Side-chain choices in a minibinder against ketosteroid isomerase

The starting design is a 69-residue minibinder that lays two helices and both terminal loops against ketosteroid isomerase from Burkholderiales.

Target sequence: MDAQENKRLIMEGYQMFQKGDIPQLLESYQEDALWIEPEVDNVPFSGLHKGKAAIARFFKELDEAAQALRFEPKDIIAEGDKVVVTGEATWLVRQTGRTYDSPWVHVFTIRDGKVVRFQDYHDTAAGEKAYRPGQPGQATTGASLHH

Starting binder: MPLKDDLTDGEWEAYREQRLKEMDEAWEEVAAEIEAYEAEQRANGEEPDEDEIFARFFEVLGQFFVNLA

This is the structural model for those sequences.
Amino acid sequence: MDAQENKRLIMEGYQMFQKGDIPQLLESYQEDALWIEPEVDNVPFSGLHKGKAAIARFFKELDEAAQALRFEPKDIIAEGDKVVVTGEATWLVRQTGRTYDSPWVHVFTIRDGKVVRFQDYHDTAAGEKAYRPGQPGQATTGASLHH
Amino acid sequence: MPLKDDLTDGEWEAYREQRLKEMDEAWEEVAAEIEAYEAEQRANGEEPDEDEIFARFFEVLGQFFVNLA
């Protein structure tokens, strides 16, 4: 696939993610694709996930742990078998009640019209603080706790 | 956007259904706009500007989000 086709494949993936249609999203993934999250203390779905079943479990665990209040892709760049998307997100961590803002970068490797590798880069310090236990009982109505 | 934990399961499901309908309508409108833009560019002997196309996609992505649940 050329770079334009690769960009369209990735954009369609974000549409499925936006809808919460993970089965359809994963139709664009190789069976043994790698999904790589940074390792972050207190985040149970961090690290490497190999294969569609593990990736589906990642999405289930993410949804159980957090609600996306904002998810905004901004730039998309493709060359060769790579697509890079930059953006921003705001997450509410359910068990702590904290929110955090994070810029992110997603790097996709595409072979034969399928994603073989996805790697997420984001503000792991913000995420770690938001997931850290030990600030119980502070209710929020969407206000950030970490500014 | 309502927080899932502030709603009953029925209220959350109704919210999700309405948001999905709104998202589908927005994507149908953008798809039509992009097809018209591409057709106009080709009629003028030009290639569509991919930055314009992705900017329109990003607008819709930023407007709507539906969690898994």

All structures and binding outcomes here are computed predictions, not measurements.

The binder's first helix meets target Gln15, Gln18 and Lys19. Its second helix spans a helical surface around target Met11 and a strand running from Pro73 to Ile76. Both terminal loops reach the target strand around Gln67. Each variant is built on the best design so far, called the parent, and its edits carry forward only if it ranks higher.

With leucine in place of Met23 in the first helix, the binder is predicted to hold the target about as well as before. Both hydrophobic side chains rest against target Gln18 and Lys19, so leucine appears to do the same job as methionine. The parent is unchanged.

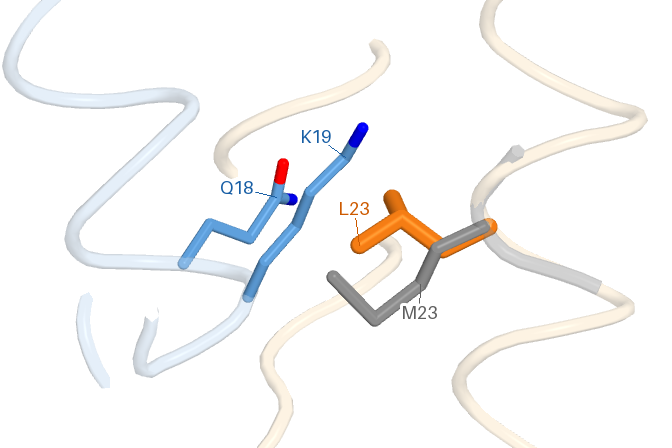
Leucine in place of Met23 beside target Gln18 and Lys19, with the old side chain gray, the new one orange and target residues blue. Here and below, any dashes link polar atoms that lie close in one sampled model; the text goes by what most predictions agree on, which may be fewer bonds.

For phenylalanine in place of Leu3, tyrosine in place of Trp27 and isoleucine in place of Phe58, predicted binding stays put. In the N-terminal loop, Phe3 keeps target Leu92 and adds Leu69 and Ser144. In the helices, Tyr27 preserves the hydrogen bond to target Gln18, while Ile58 keeps most of the old packing but misses target Asp75. The edits may each be neutral or may offset one another, and none is kept.

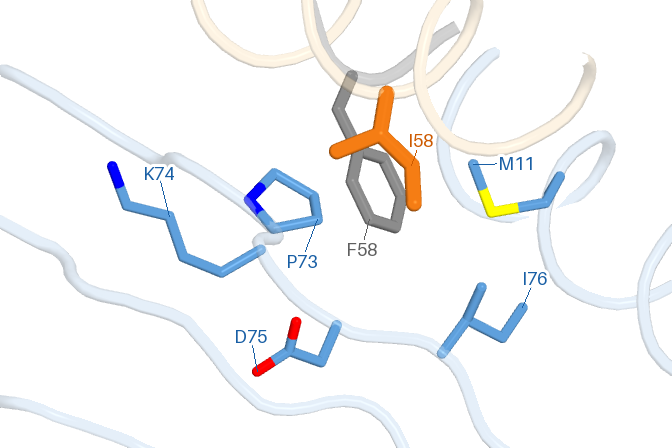
Isoleucine in place of Phe58, with target Met11 and Pro73 through Ile76.

The modelled interaction loses strength with tyrosine in place of Phe58. In the parent, this second-helix ring lies between target Met11 and the strand from Pro73 to Ile76. The variant cannot be placed reliably, but one inference is that a hydroxyl is hard to accommodate in this largely nonpolar site. Phe58 stays.

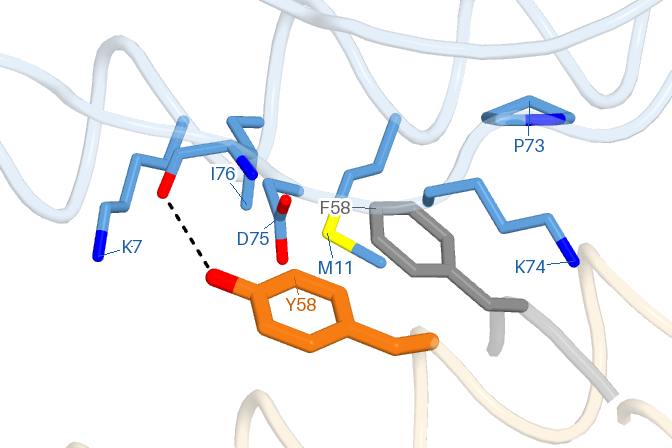
Tyrosine in place of Phe58, with target Lys7, Met11 and Pro73 through Ile76.

For glutamine in place of Asp24, the computed effect on binding is neutral. The first-helix aspartate forms a salt bridge with target Lys19, whereas glutamine finds no lasting partner. The charge pair seems to contribute little, perhaps because water competes for both charges. The parent keeps Asp24.

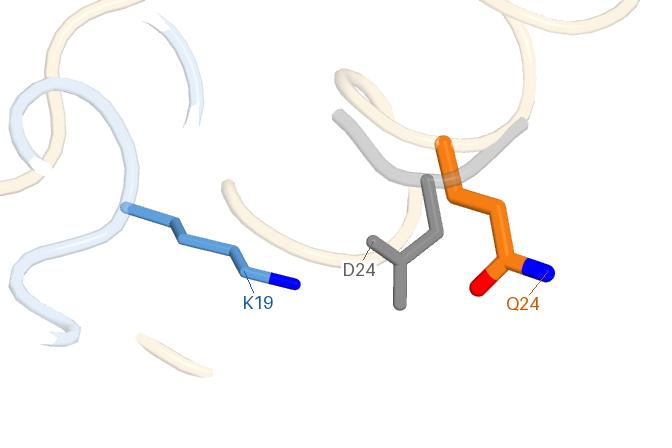
Glutamine in place of Asp24, with target Lys19.

The variant with asparagine in place of Asp24 is also expected to bind about the same. Asparagine has nearly the shape of aspartate without its charge, and it only grazes target Lys19. This again suggests a dispensable salt bridge, and the edit is not adopted.

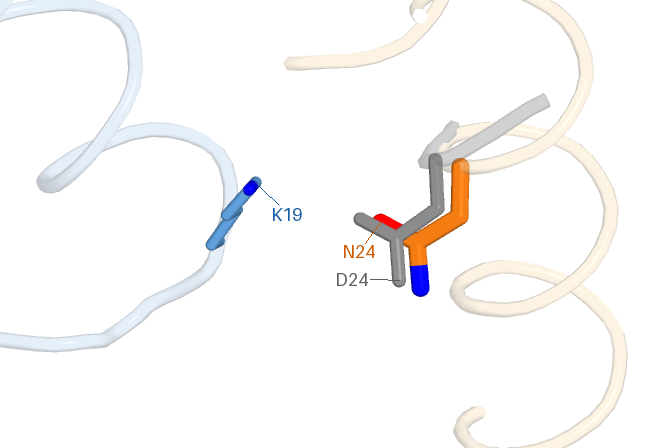
Asparagine in place of Asp24, with target Lys19.

With leucine in place of Phe64 in the C-terminal loop, predicted binding holds level. Phe64 hydrogen-bonds to target Gln18 through its backbone, while leucine hardly reaches that residue. Binder Val60 and Val66 also lose backbone hydrogen bonds to it. These losses do not explain the even result, and the parent stands.

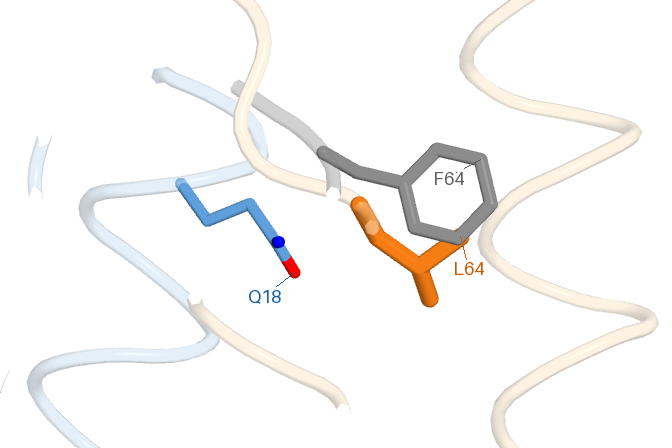
Leucine in place of Phe64, with target Gln18.

With tyrosine in place of Lys4, tyrosine in place of Leu20 and tryptophan in place of Met23, the modelled interaction weakens. In the parent, the backbone of Lys4 bonds to target Gln67, and binder Leu20 and Met23 both lean on target Lys19. No dependable structure emerges for the variant. Large rings might crowd that lysine, but no single edit can be blamed, and all are dropped.

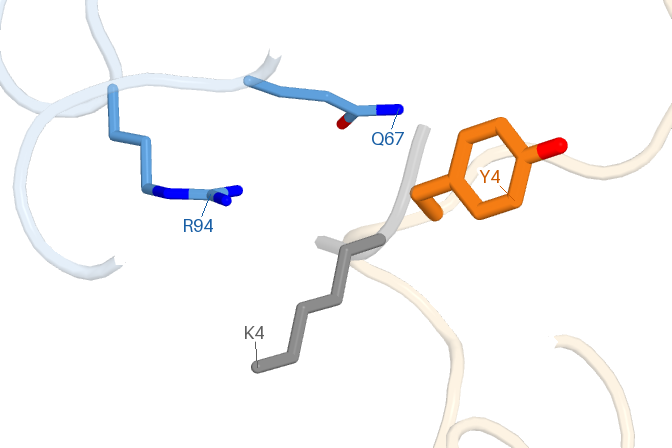
Tyrosine in place of Lys4, with target Gln67 and Arg94, the variant overlaid on the parent's pose.

For isoleucine in place of Met23, the prediction is favorable. It touches target Gln18 and Lys19 as methionine does, while binder Leu61 gains contact with target Met11 and loses its backbone hydrogen bond to Gln18. Leucine at position 23 has the same partners without the benefit, so isoleucine's branching close to the backbone may fit better. This variant becomes the parent.

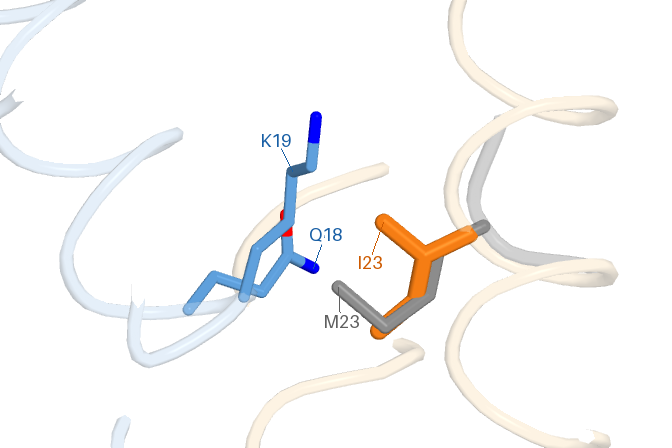
Isoleucine in place of Met23, with target Gln18 and Lys19.

A variant with phenylalanine in place of Leu3, methionine in place of Leu20 and methionine in place of Leu61 is predicted to bind worse. The parent's Leu3 meets target Leu92, its Leu20 meets Lys19, and its Leu61 sits among target Met11, Tyr14, Gln18 and Pro73. Flexible methionines may cost more to hold still, but the variant's placement is uncertain and the cause unresolved. The edits are discarded.

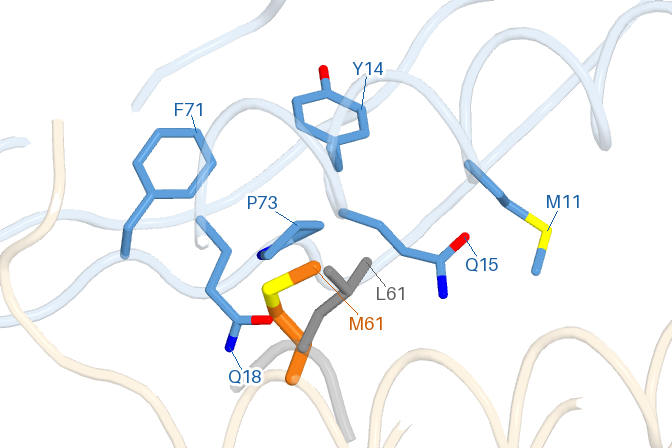
Methionine in place of Leu61, with target Met11, Tyr14, Gln18 and Pro73.

With lysine in place of Ala69, the binder's C-terminal residue, computed binding stays where it is. Alanine brushes target Asp63, and lysine merely brushes target Leu69, forming no salt bridge with the aspartate. A new hydrogen bond from binder Arg16 to the backbone of target Lys19 brings no evident gain, so Ala69 remains.

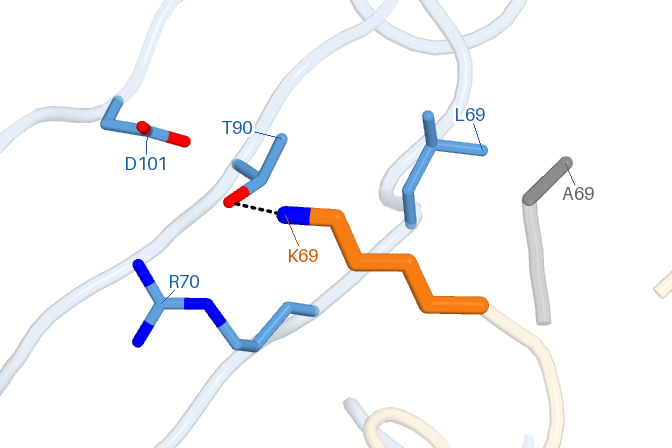
Lysine in place of Ala69, with target Leu69, Arg70, Thr90 and Asp101, the parent overlaid on the variant's pose.

The predicted interaction loses strength with tyrosine in place of Asp24. The ring lies against target Lys19, replacing the salt bridge, and binder Leu61 trades its contact with target Met11 for a backbone hydrogen bond to Gln18. Since glutamine and asparagine remove the charge harmlessly in an earlier parent, bulk is the likelier problem. Asp24 is retained.

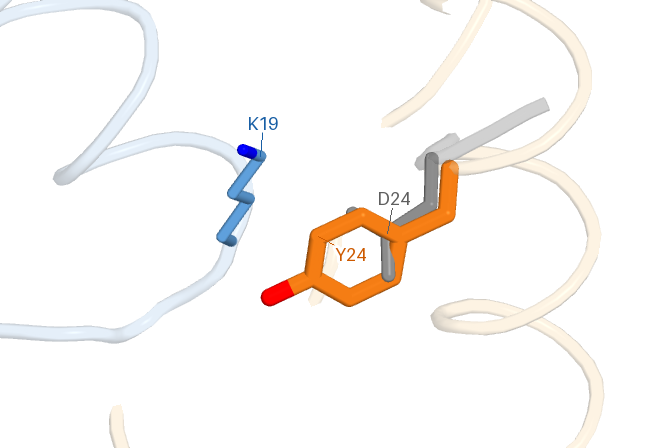
Tyrosine in place of Asp24, with target Lys19.

For glutamine in place of Phe57 in the second helix, the computed verdict is favorable. Both side chains lie against target Met11, so the contacts leave the gain unexplained. Possibly glutamine's methylene groups supply enough packing while its amide suits the surrounding water. Gln57 joins Ile23 in the parent.

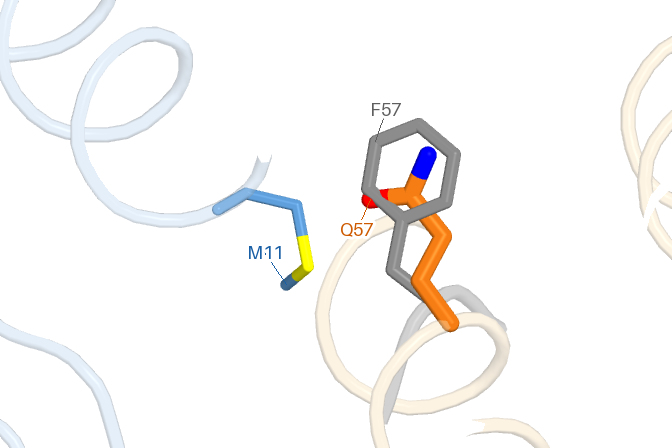
Glutamine in place of Phe57, with target Met11.

With alanine in place of Phe65, the design is expected to bind better. The old ring, in the C-terminal loop, touches target Phe17, Gln18, Ala68 and Phe71, whereas alanine touches target Leu69. Binder Val66 takes up Phe17 and Ala68 on the target, giving up its contact with Lys19 and its backbone bond to Gln18, and binder Leu61 regains a backbone bond to that glutamine. Removing bulk apparently lets the loop settle differently. Ala65 carries forward.

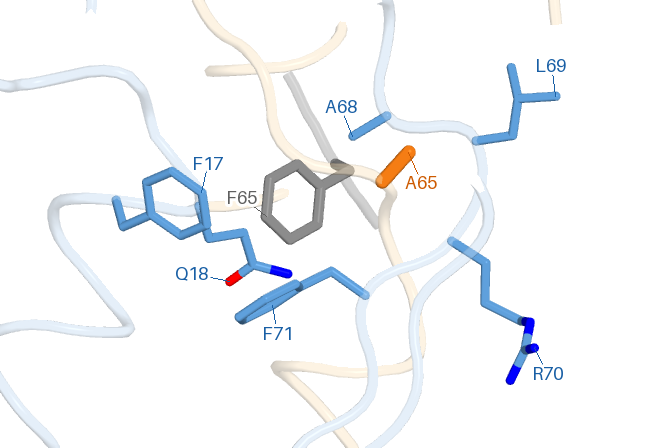
Alanine in place of Phe65, with target Phe17, Gln18 and Ala68 through Phe71.

For proline in place of Met1, predicted binding is unchanged. Either residue at the binder's N-terminus rests on target Leu69, which suggests that this contact is undemanding about shape. The parent keeps methionine.

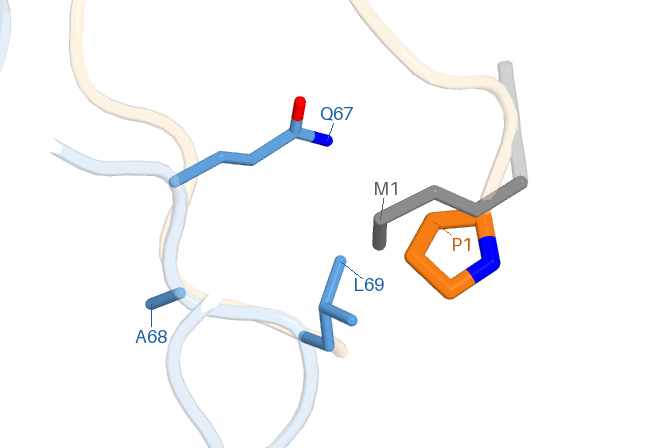
Proline in place of Met1, with target Gln67, Ala68 and Leu69.

With phenylalanine in place of Leu3, valine in place of Leu61 and methionine in place of Ala69, the modelled interaction gains strength. Phe3 stays on target Leu92. The smaller Val61 keeps target Pro73 and the backbone bond to Gln18 but no longer packs against Tyr14 or Gln18. Met69 reaches target Gly20, Ile22, Phe59 and Asp63, a mostly hydrophobic patch that alanine scarcely approaches, and binder Phe58 exchanges target Asp75 for Val85. Covering that patch is a plausible benefit, but no variant isolates it. All three edits enter the parent.

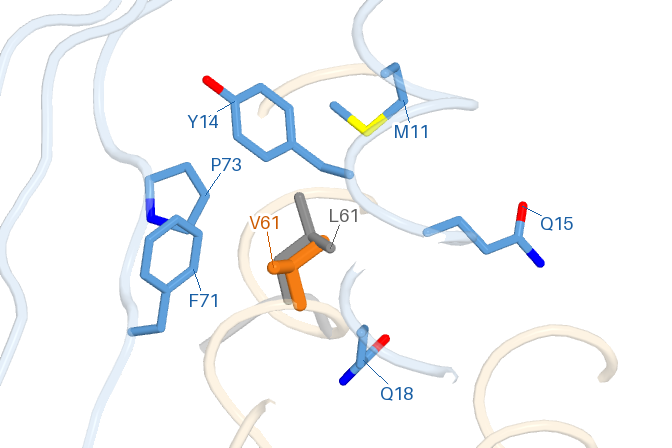
Valine in place of Leu61, with target Met11, Tyr14, Gln18 and Pro73.

For tyrosine in place of Asp5, the predicted effect is neutral. Aspartate skims target Arg94 and tyrosine skims target Glu64, so this loop position seems too peripheral to matter much. The edit is left behind.

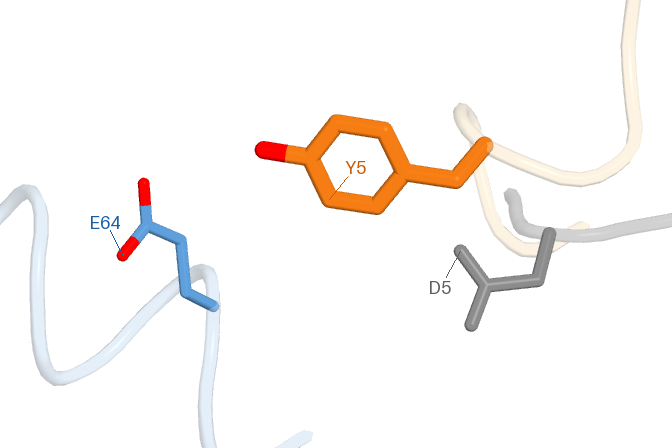
Tyrosine in place of Asp5, with target Glu64, the parent overlaid on the variant's pose.

The variant with tyrosine in place of Val61 is predicted to bind far worse. The ring keeps target Pro73, packs against Tyr14 and Gln18, and hydrogen-bonds to the backbone of Gln15. However, binder positions 60 and 61 lose their backbone bonds to target Gln18, binder Phe58 loses target Val85, and binder Ala65 loses target Leu69. The large ring may wedge the helix out of position, so that its new contacts come at a greater cost nearby. Val61 stays.

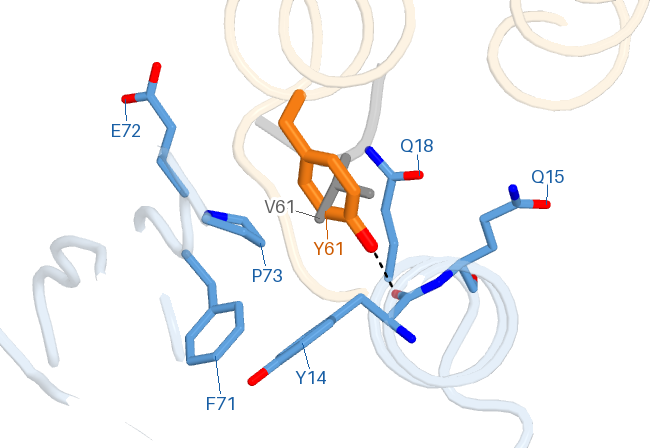
Tyrosine in place of Val61, with target Tyr14, Gln15, Gln18 and Pro73.

The best design overall carries Phe3, Ile23, Gln57, Val61, Ala65 and Met69. Its interface is modelled with confidence, and its predicted binding is far better than that of the start.

Final binder: MPFKDDLTDGEWEAYREQRLKEIDEAWEEVAAEIEAYEAEQRANGEEPDEDEIFARQFEVVGQFAVNLM

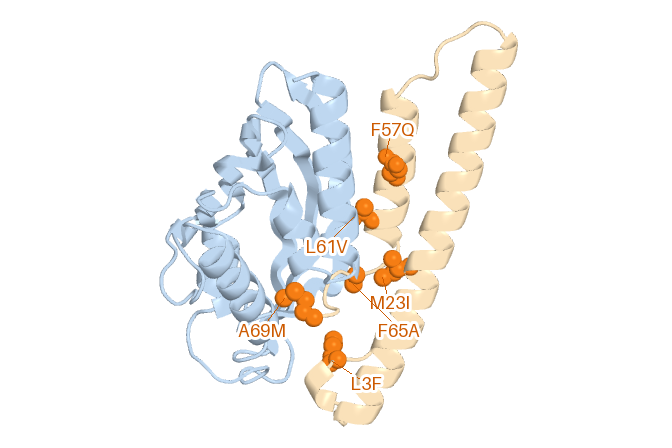
The final complex, with the target pale blue, the binder pale orange and side chains that differ from the start as orange spheres.

The predictions favor a binder that covers target Met11 and the strand from Pro73 to Ile76 with nonpolar side chains, here Phe54, Phe58 and a compact Val61, with glutamine preferred to phenylalanine at position 57. Target Gln18 is the polar hub, bonding to binder Trp27 and to the backbone at positions 60, 61 and 64. Isoleucine is the preferred residue tried at binder position 23, beside target Gln18 and Lys19.

In the loops, the predictions favor a small residue at binder position 65, with Val66 covering target Phe17. Methionine at 69, against target Ile22 and Phe59, and phenylalanine at 3, against target Leu92, are supported only as a set with Val61. Binder positions 1 and 5 and the charge at 24 appear to matter little. What the predictions disfavor is tyrosine at binder positions 24, 58 and especially 61, along with the combined aromatic edits at 4, 20 and 23 and the pairing of methionines at 20 and 61 with Phe3.